Redesigning a minibinder against 2,3,4,5-tetrahydropyridine-2,6-dicarboxylate N-acetyltransferase

The target was bacterial 2,3,4,5-tetrahydropyridine-2,6-dicarboxylate N-acetyltransferase.

Target sequence: MVHADPGVPCVIGRRVTVGHRAILHGCIVEDDCLIGMGAILLNGVRVGSGSVVGAGAMLTEGTEVPPDSLVLGVPGKVVRQVDEAMRGRIDHAWRHYVEEARRHRDGDFPIAPPTMKG

Starting binder: SYLIIQLLEDGIINPDERLIIYIFERGDYTVYFVIDEESEEPLKVIIPRKDGSYNVLKVSKEEFYRLFREFKNQ

The two are predicted to dock like this:
Amino acid sequence: MVHADPGVPCVIGRRVTVGHRAILHGCIVEDDCLIGMGAILLNGVRVGSGSVVGAGAMLTEGTEVPPDSLVLGVPGKVVRQVDEAMRGRIDHAWRHYVEEARRHRDGDFPIAPPTMKG
Amino acid sequence: SYLIIQLLEDGIINPDERLIIYIFERGDYTVYFVIDEESEEPLKVIIPRKDGSYNVLKVSKEEFYRLFREFKNQ
Repeated sequence: MVHADPGVPCVIGRRVTVGHRAILHGCIVEDDCLIGMGAILLNGVRVGSGSVVGAGAMLTEGTEVPPDSLVLGVPGKVVRQVDEAMRGRIDHAWRHYVEEARRHRDGDFPIAPPTMKG
Repeated sequence: SYLIIQLLEDGIINPDERLIIYIFERGDYTVYFVIDEESEEPLKVIIPRKDGSYNVLKVSKEEFYRLFREFKNQ
């Protein structure tokens, strides 16, 4: 067995919102996506830009979501294109994170973990 | 998985950056290696703690890759 690769990483694009309890396993989420609460994105999933993954949706391994798509269900399926109302919600959702990032940018954080040596 | 959401909410990672996040588990702890996708520059090493908090390590580029290689090879 050839063993040279690390685990499959997650790629998170710009202006992406990820809802609480969402699980992302080695997937690519392109710019301007909204990942609903409790959604599950398995290895090899790619969510095209400007898409909405509905709450609780489960995207099985290798699922490719075109840009500007609304995905619902278990297993997740594209049900229609994102409309203007959904775009507005995407834009609104990520702005909250920008405000939080600004408030915490200069905060003090521990530099070294106490338990990494051993 | 829950840590990514928490990092966004806490402002530790910036929504205006495209990120590659490697996750390694080591017995009692997990380590996240965060890289800027466009520049490929290392950004942060993050270690969650059992109480739900986390440590953010500010490391040099050399220290980042040394740690990354150690975790990758185990």

Every structure here was computed, and every binding outcome was inferred from those models rather than measured.

1. The first trial was L8M. Leu8, in the binder's first helix, rested against the target's Tyr97. Introduced into the binder, L8M left the predicted affinity essentially conserved. Met8 lay against the same tyrosine, which suggested that either of these similarly sized hydrophobic side chains could cover the ring. The starting sequence remained the working design.

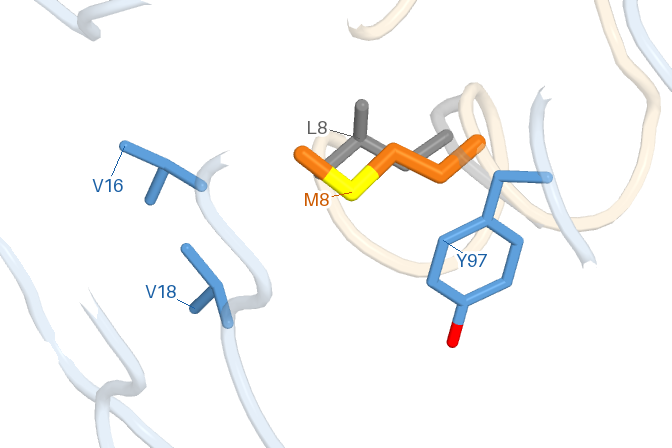
L8M is shown with target Val16, Val18 and Tyr97, with the old side chain in gray, the new one in orange and the target's residues in blue. Dashes in these pictures mark polar contacts in a single prediction; some don't hold up in repeat predictions, and the text doesn't count them.

2. E37I changed a binder loop glutamate that only grazed the target's Val11. Against the working design, E37I was predicted to lose on binding. The variant could not be placed on the target reliably, and so faint an original contact did not explain why. A hydrophobic, beta-branched residue may have suited the loop poorly. Glu37 stayed.

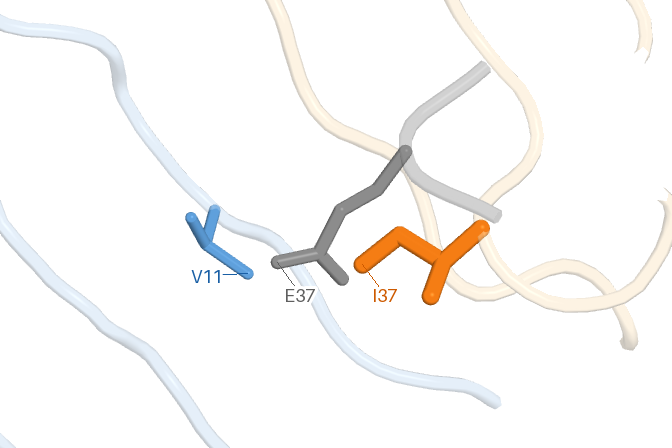
E37I is shown beside target Val11.

3. I21T fell in the binder's first strand, where Ile21 made a backbone-to-backbone hydrogen bond with the target's Cys10. When I21T was introduced, the modelled complex was much weaker, with no dependable binding arrangement. Threonine can make the same backbone bond, so the side chain was the likely issue: a smaller, more polar group may have undermined the packing that held the strand in place. The change was dropped.

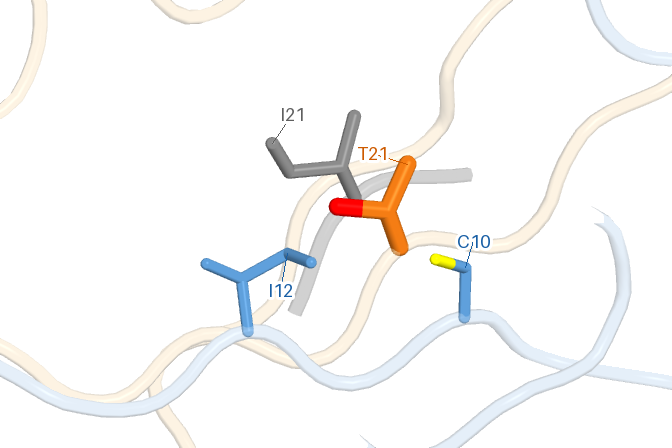
I21T is shown with target Cys10 and Ile12.

4. E38Q removed the charge from a binder loop residue that formed a salt bridge with the target's Arg14. Next to the working design, the E38Q variant was predicted to bind about equally well. Gln38 only brushed Arg14, but the binder's Arg18 also no longer sat close to that like-charged residue. Either the bridge was worth little or reduced repulsion offset its loss. Glu38 was retained.

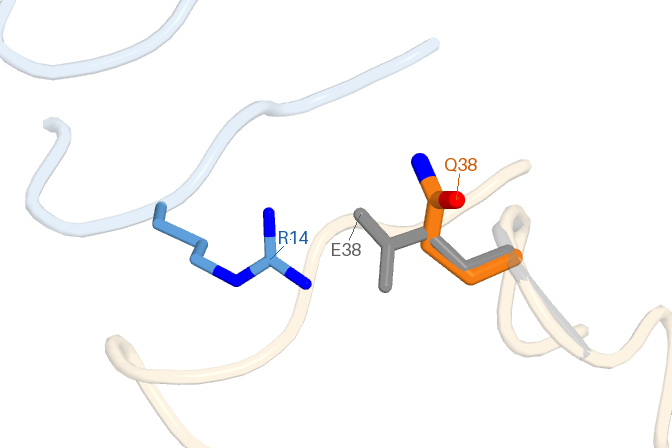
E38Q is shown beside target Arg14.

5. Y22L replaced a tyrosine in the binder's first strand that lay against the target's Pro9. Predicted affinity after Y22L stood far below that of the working design, and the model found no convincing placement. Aromatic rings stack well against proline, and leucine, though hydrophobic, probably could not supply the same broad, flat surface. Tyr22 stayed.

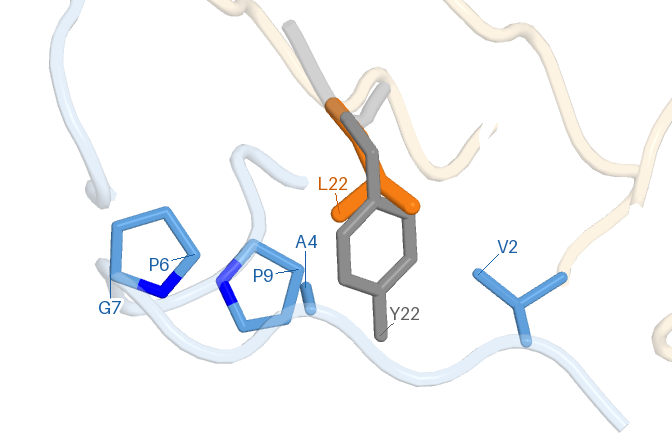
Y22L is shown with target Val2, Ala4, Pro6, Gly7 and Pro9.

6. R18L altered a binder loop arginine that formed salt bridges with the target's Glu30 and Asp31. It also leaned on Gly13 and Arg14, despite sharing the latter's charge. With the binder modified by R18L, its predicted affinity fell sharply, and how it would dock became uncertain. Leucine offers nothing to carboxylates, so pairing with that acidic patch likely mattered more than any repulsion from Arg14. The change was discarded.

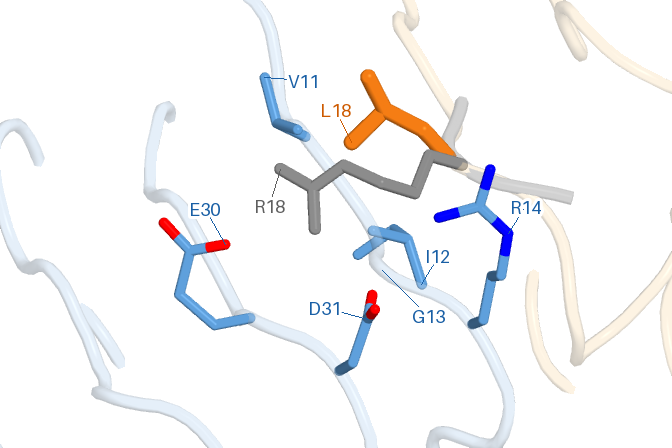
R18L, laid onto the earlier design's pose, is shown with target Val11, Ile12, Gly13, Arg14, Glu30 and Asp31.

7. K58S shortened a binder loop lysine that made only glancing contact with the target's Ile111. Once introduced, K58S gave a computed affinity that was about the same. The binder shifted on the target, and Ser58 had no lasting contact with it. The lysine had apparently contributed little, and the working design stayed as it was.

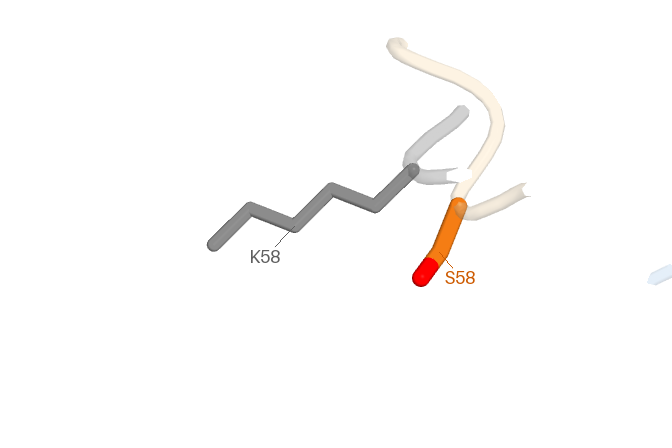
K58S is shown with the old binder laid onto the new pose and no target residue near enough to draw.

8. The next trial was D16T+E37K+I47R. The binder's Asp16 had a salt bridge with the target's Arg15, Glu37 skimmed Val11, and Ile37's earlier trial having been set aside, the loop was still the original; Ile47, in the third strand, sat against target Pro113. Against the working design, the combination likely tied on binding. The binder repositioned: Thr16 made a backbone hydrogen bond with target Arg14, Lys37 settled against Val11, and Arg47 just reached Phe109. The binder's Ile12 also met target His104. Gains and losses may have cancelled, but the individual effects could not be separated. None of these changes was kept.

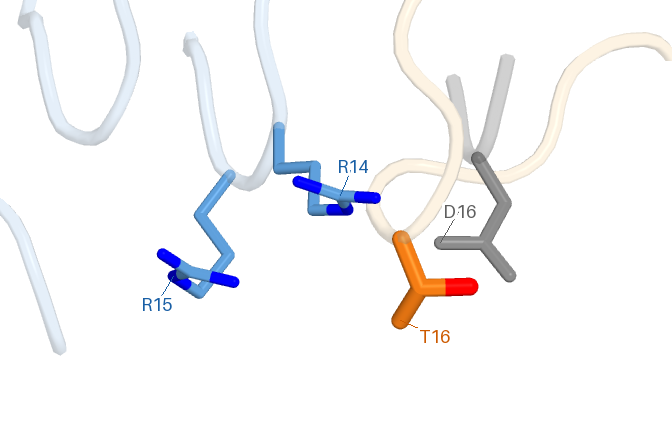
D16T is shown with target Arg14 and Arg15.

9. L57V trimmed a binder loop leucine that touched the target's Ile111. When L57V was introduced, the complex was predicted to be no different in strength. Val57 made no persistent contact, while the binder's Tyr29 picked up target Met116. Contacts with this C-terminal stretch of the target seemed to be minor or interchangeable. Leu57 stayed.

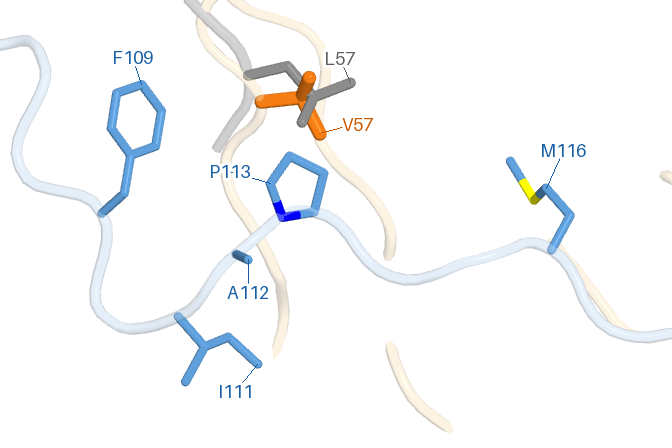
L57V is shown with target Phe109, Ile111, Ala112, Pro113 and Met116.

10. I5N put a polar side chain into the binder's first helix, where Ile5 lay across the target's Val18, Gly19 and His20. Next to the working design, the I5N variant was predicted to bind far better. Asn5 hydrogen-bonded to the backbone of Val18 and nestled against both Val18 and Tyr97. The binder's Ser1 gained contact with target Ala22, and Glu9 came up against Glu100 despite their like charges. The likely reason for the gain was that an amide can satisfy an exposed backbone group, which isoleucine can only cover. This became the working design.

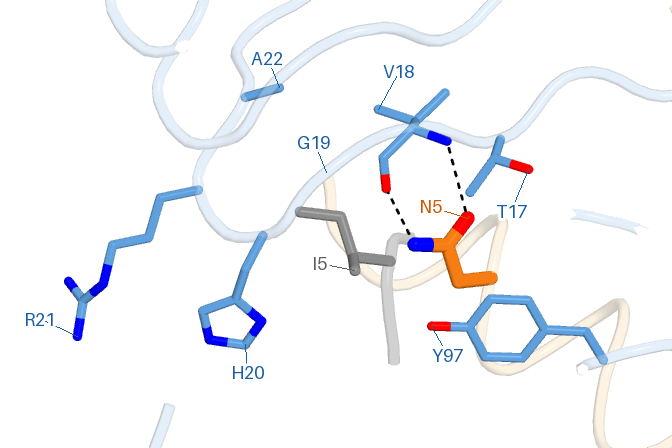
I5N is shown with target Thr17, Val18, Gly19, His20, Arg21, Ala22 and Tyr97.

11. D51N neutralized a binder loop aspartate that had no regular contact with the target. Predicted affinity after D51N stood roughly level with that of the working design. Asn51 likewise stayed off the interface, which fitted the lack of effect. A hydrogen bond appeared between the binder's Asn5 and target Tyr97 without any evident benefit, and the change was not carried forward.

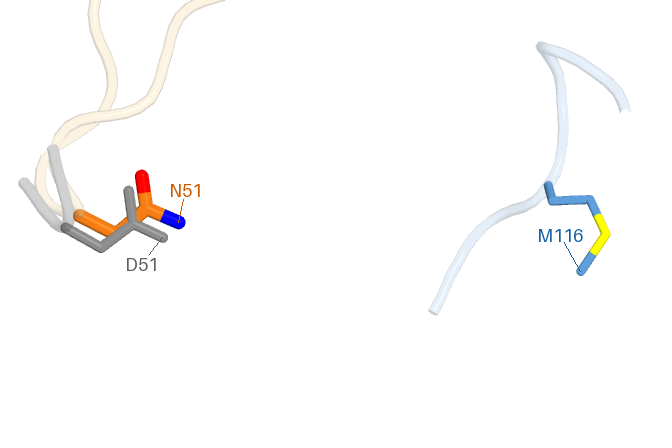
D51N is shown with target Met116.

12. R18H returned to the binder arginine that lay along the target's Gly13 and Arg14 and paired with Glu30 and Asp31. Modified through R18H, the binder saw its computed affinity fall steeply, and no trustworthy arrangement emerged. Histidine is polar but shorter and mostly uncharged at neutral pH. Together with the leucine result, this suggested that the acidic patch needed both reach and positive charge. Arg18 stayed.

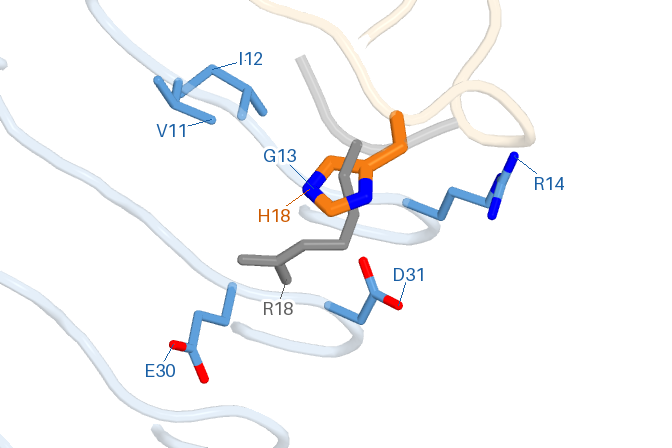
R18H is shown with target Val11, Ile12, Gly13, Arg14, Glu30 and Asp31.

13. Y2D+P15Q+K50M changed three binder loop positions. Tyr2 now rested on the target's His20. Pro15 shared a backbone hydrogen bond with target Arg15 and fitted against Arg15, Trp94 and Val98, while Lys50 had no stable contact. Introduced together, the changes left predicted affinity badly compromised. In a shifted pose, Asp2 hydrogen-bonded to the backbone of target Arg21, Gln15 kept its backbone bond and touched Trp94 and Tyr97, and Met50 remained unengaged. The binder's Ser1 lost its hold on Ala22, and Asp16 lost its salt bridge with Arg15. Removing proline's rigidity or tyrosine's ring could have been responsible, but neither was tested alone. The set was dropped.

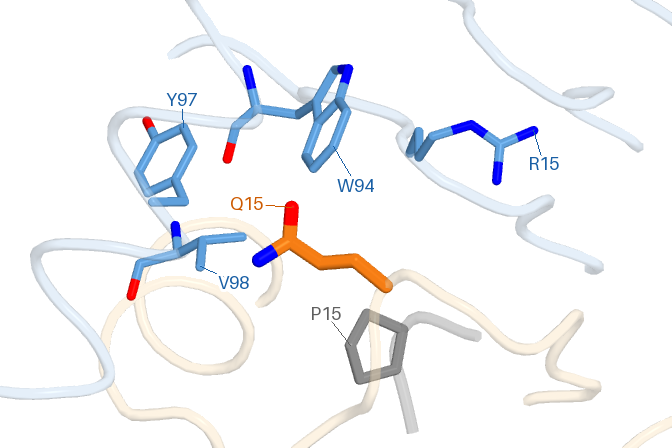
P15Q is shown with target Arg15, Trp94, Tyr97 and Val98.

14. I21T was tried again, this time with Asn5 present. The binder's Ile21 still paired through its backbone with the target's Cys10. Against the working design, I21T was predicted to lose heavily on binding, and again the model could not settle on a placement. The hydrogen bond from Asn5 apparently could not compensate for whatever support isoleucine gave the strand. Ile21 stayed.

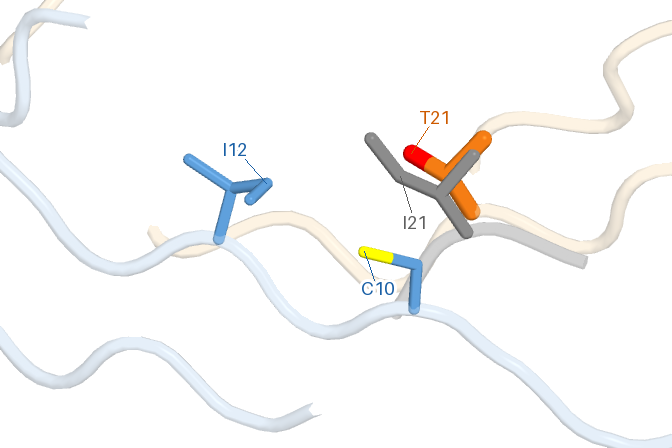
I21T is shown next to target Cys10 and Ile12.

15. I12V+D16E+Y22W made three conservative changes. In the working design, Ile12 had no consistent target contact. Asp16 had a backbone hydrogen bond with the target's Arg14 and a salt bridge with Arg15, and Tyr22 covered target Gly7 and Pro9. When these changes were introduced, the modelled complex was tighter. Val12 remained out of contact, Glu16 kept both interactions while also lying along Arg15, and Trp22 covered the same glycine and proline. The longer acid or the larger ring may have improved the fit, though no single change could be credited. All three entered the working design.

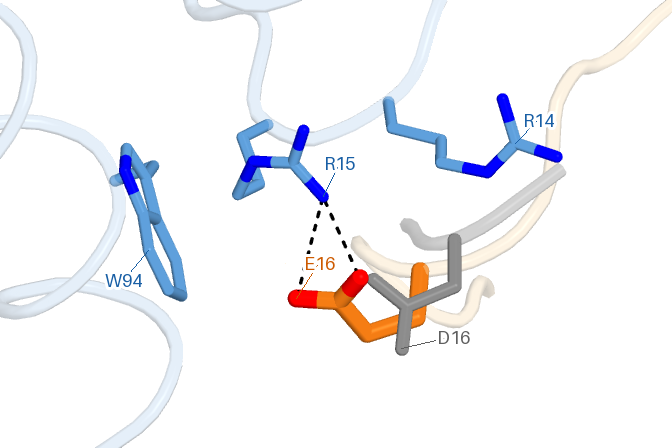
D16E is shown with target Arg14, Arg15 and Trp94.

16. P15G+R18K+E63Q came next. The binder's Pro15 was backbone-bonded to the target's Arg15 and tucked against Trp94 and Val98. Arg18 lay by Gly13 and Arg14 and bridged to Glu30 and Asp31, while Glu63, in the second helix, was off the interface. Next to the working design, this variant was predicted to bind far worse. Gly15 kept only the backbone bond, Lys18 touched Val11, Gly13 and Arg14 without forming the salt bridges, and Gln63 made no steady contact. The binder moved, and its Ser1, Tyr2 and Ile4 lost contacts with target Ala22, His20 and Val18, respectively. A floppier loop and the missing guanidinium group were both plausible causes, and the trial could not distinguish them. Nothing was kept.

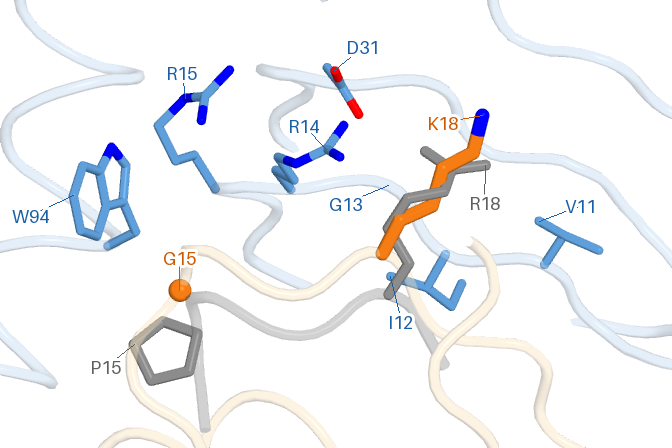
R18K and P15G are shown with target Val11, Ile12, Gly13, Arg14, Arg15, Asp31 and Trp94.

17. E40K reversed the charge of a binder loop residue with no sustained target contact. Predicted affinity after E40K stood above that of the working design. Lys40 did not engage the target either, but the pose shifted. The binder's Ile4 gained contacts with target Ile12 and Leu24, and Asn5 with Gly19. Meanwhile Ser1 lost its hydrogen bond to Ala22, Tyr2 left His20, and Asn5 left Tyr97. The contacts offered no direct explanation, although altered electrostatics or loop shape might have acted indirectly. The change was kept.

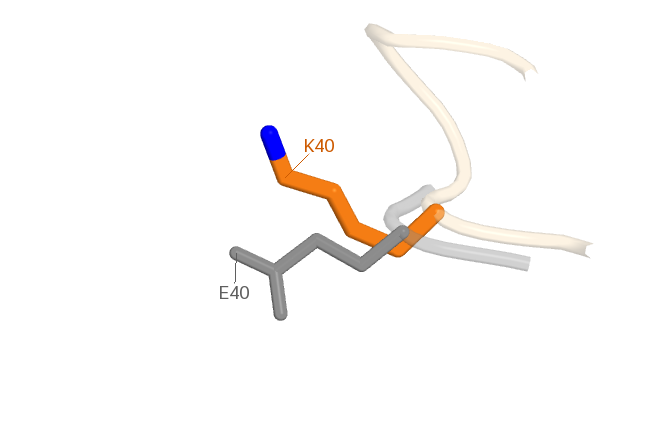
E40K is shown with no target residue close enough to draw.

The best design overall carried I5N+I12V+D16E+Y22W+E40K. It had a confidently modelled interface and was predicted to bind far better than the starting binder.

Final binder: SYLINQLLEDGVINPEERLIIWIFERGDYTVYFVIDEESKEPLKVIIPRKDGSYNVLKVSKEEFYRLFREFKNQ

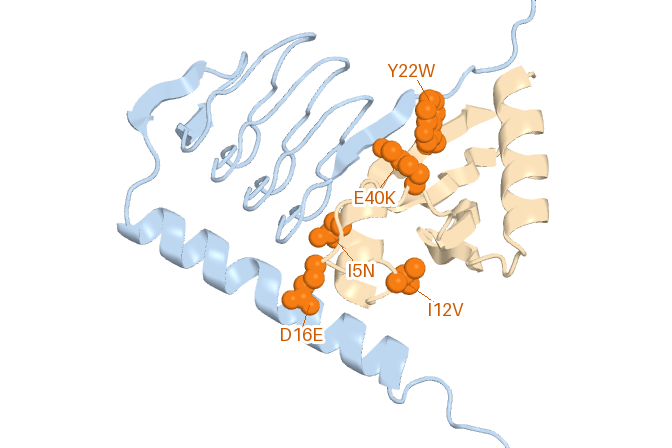
The whole final complex is shown with the target in pale blue, the binder in pale orange and the side chains that differ from the start as orange spheres.

For this target, the predictions favored a binder strand running along target Val8 to Ile12, with backbone hydrogen bonds from binder Leu19, Ile21 and Ile23. Position 21 did best as isoleucine, and position 22 as a large aromatic over target Gly7 and Pro9. Just before the strand, the models favored Arg18 reaching target Glu30 and Asp31, and Pro15 against the target helix bearing Tyr97 and Val98. In the binder's first helix, they favored asparagine at position 5 to bond with the backbone of target Val18, flanked by hydrophobic side chains: Ile4 against Ile12, Val18 and Leu24, and leucine or methionine at position 8 against Tyr97. Lys40 also helped in the models, for reasons that remained unclear.

The predictions argued against threonine at binder position 21, leucine at 22, isoleucine at 37, and leucine or histidine at 18. Replacing Pro15 or putting lysine at 18 also looked risky, although those changes were seen only in combinations. The tested changes at binder positions 38, 51, 57 and 58 made little predicted difference.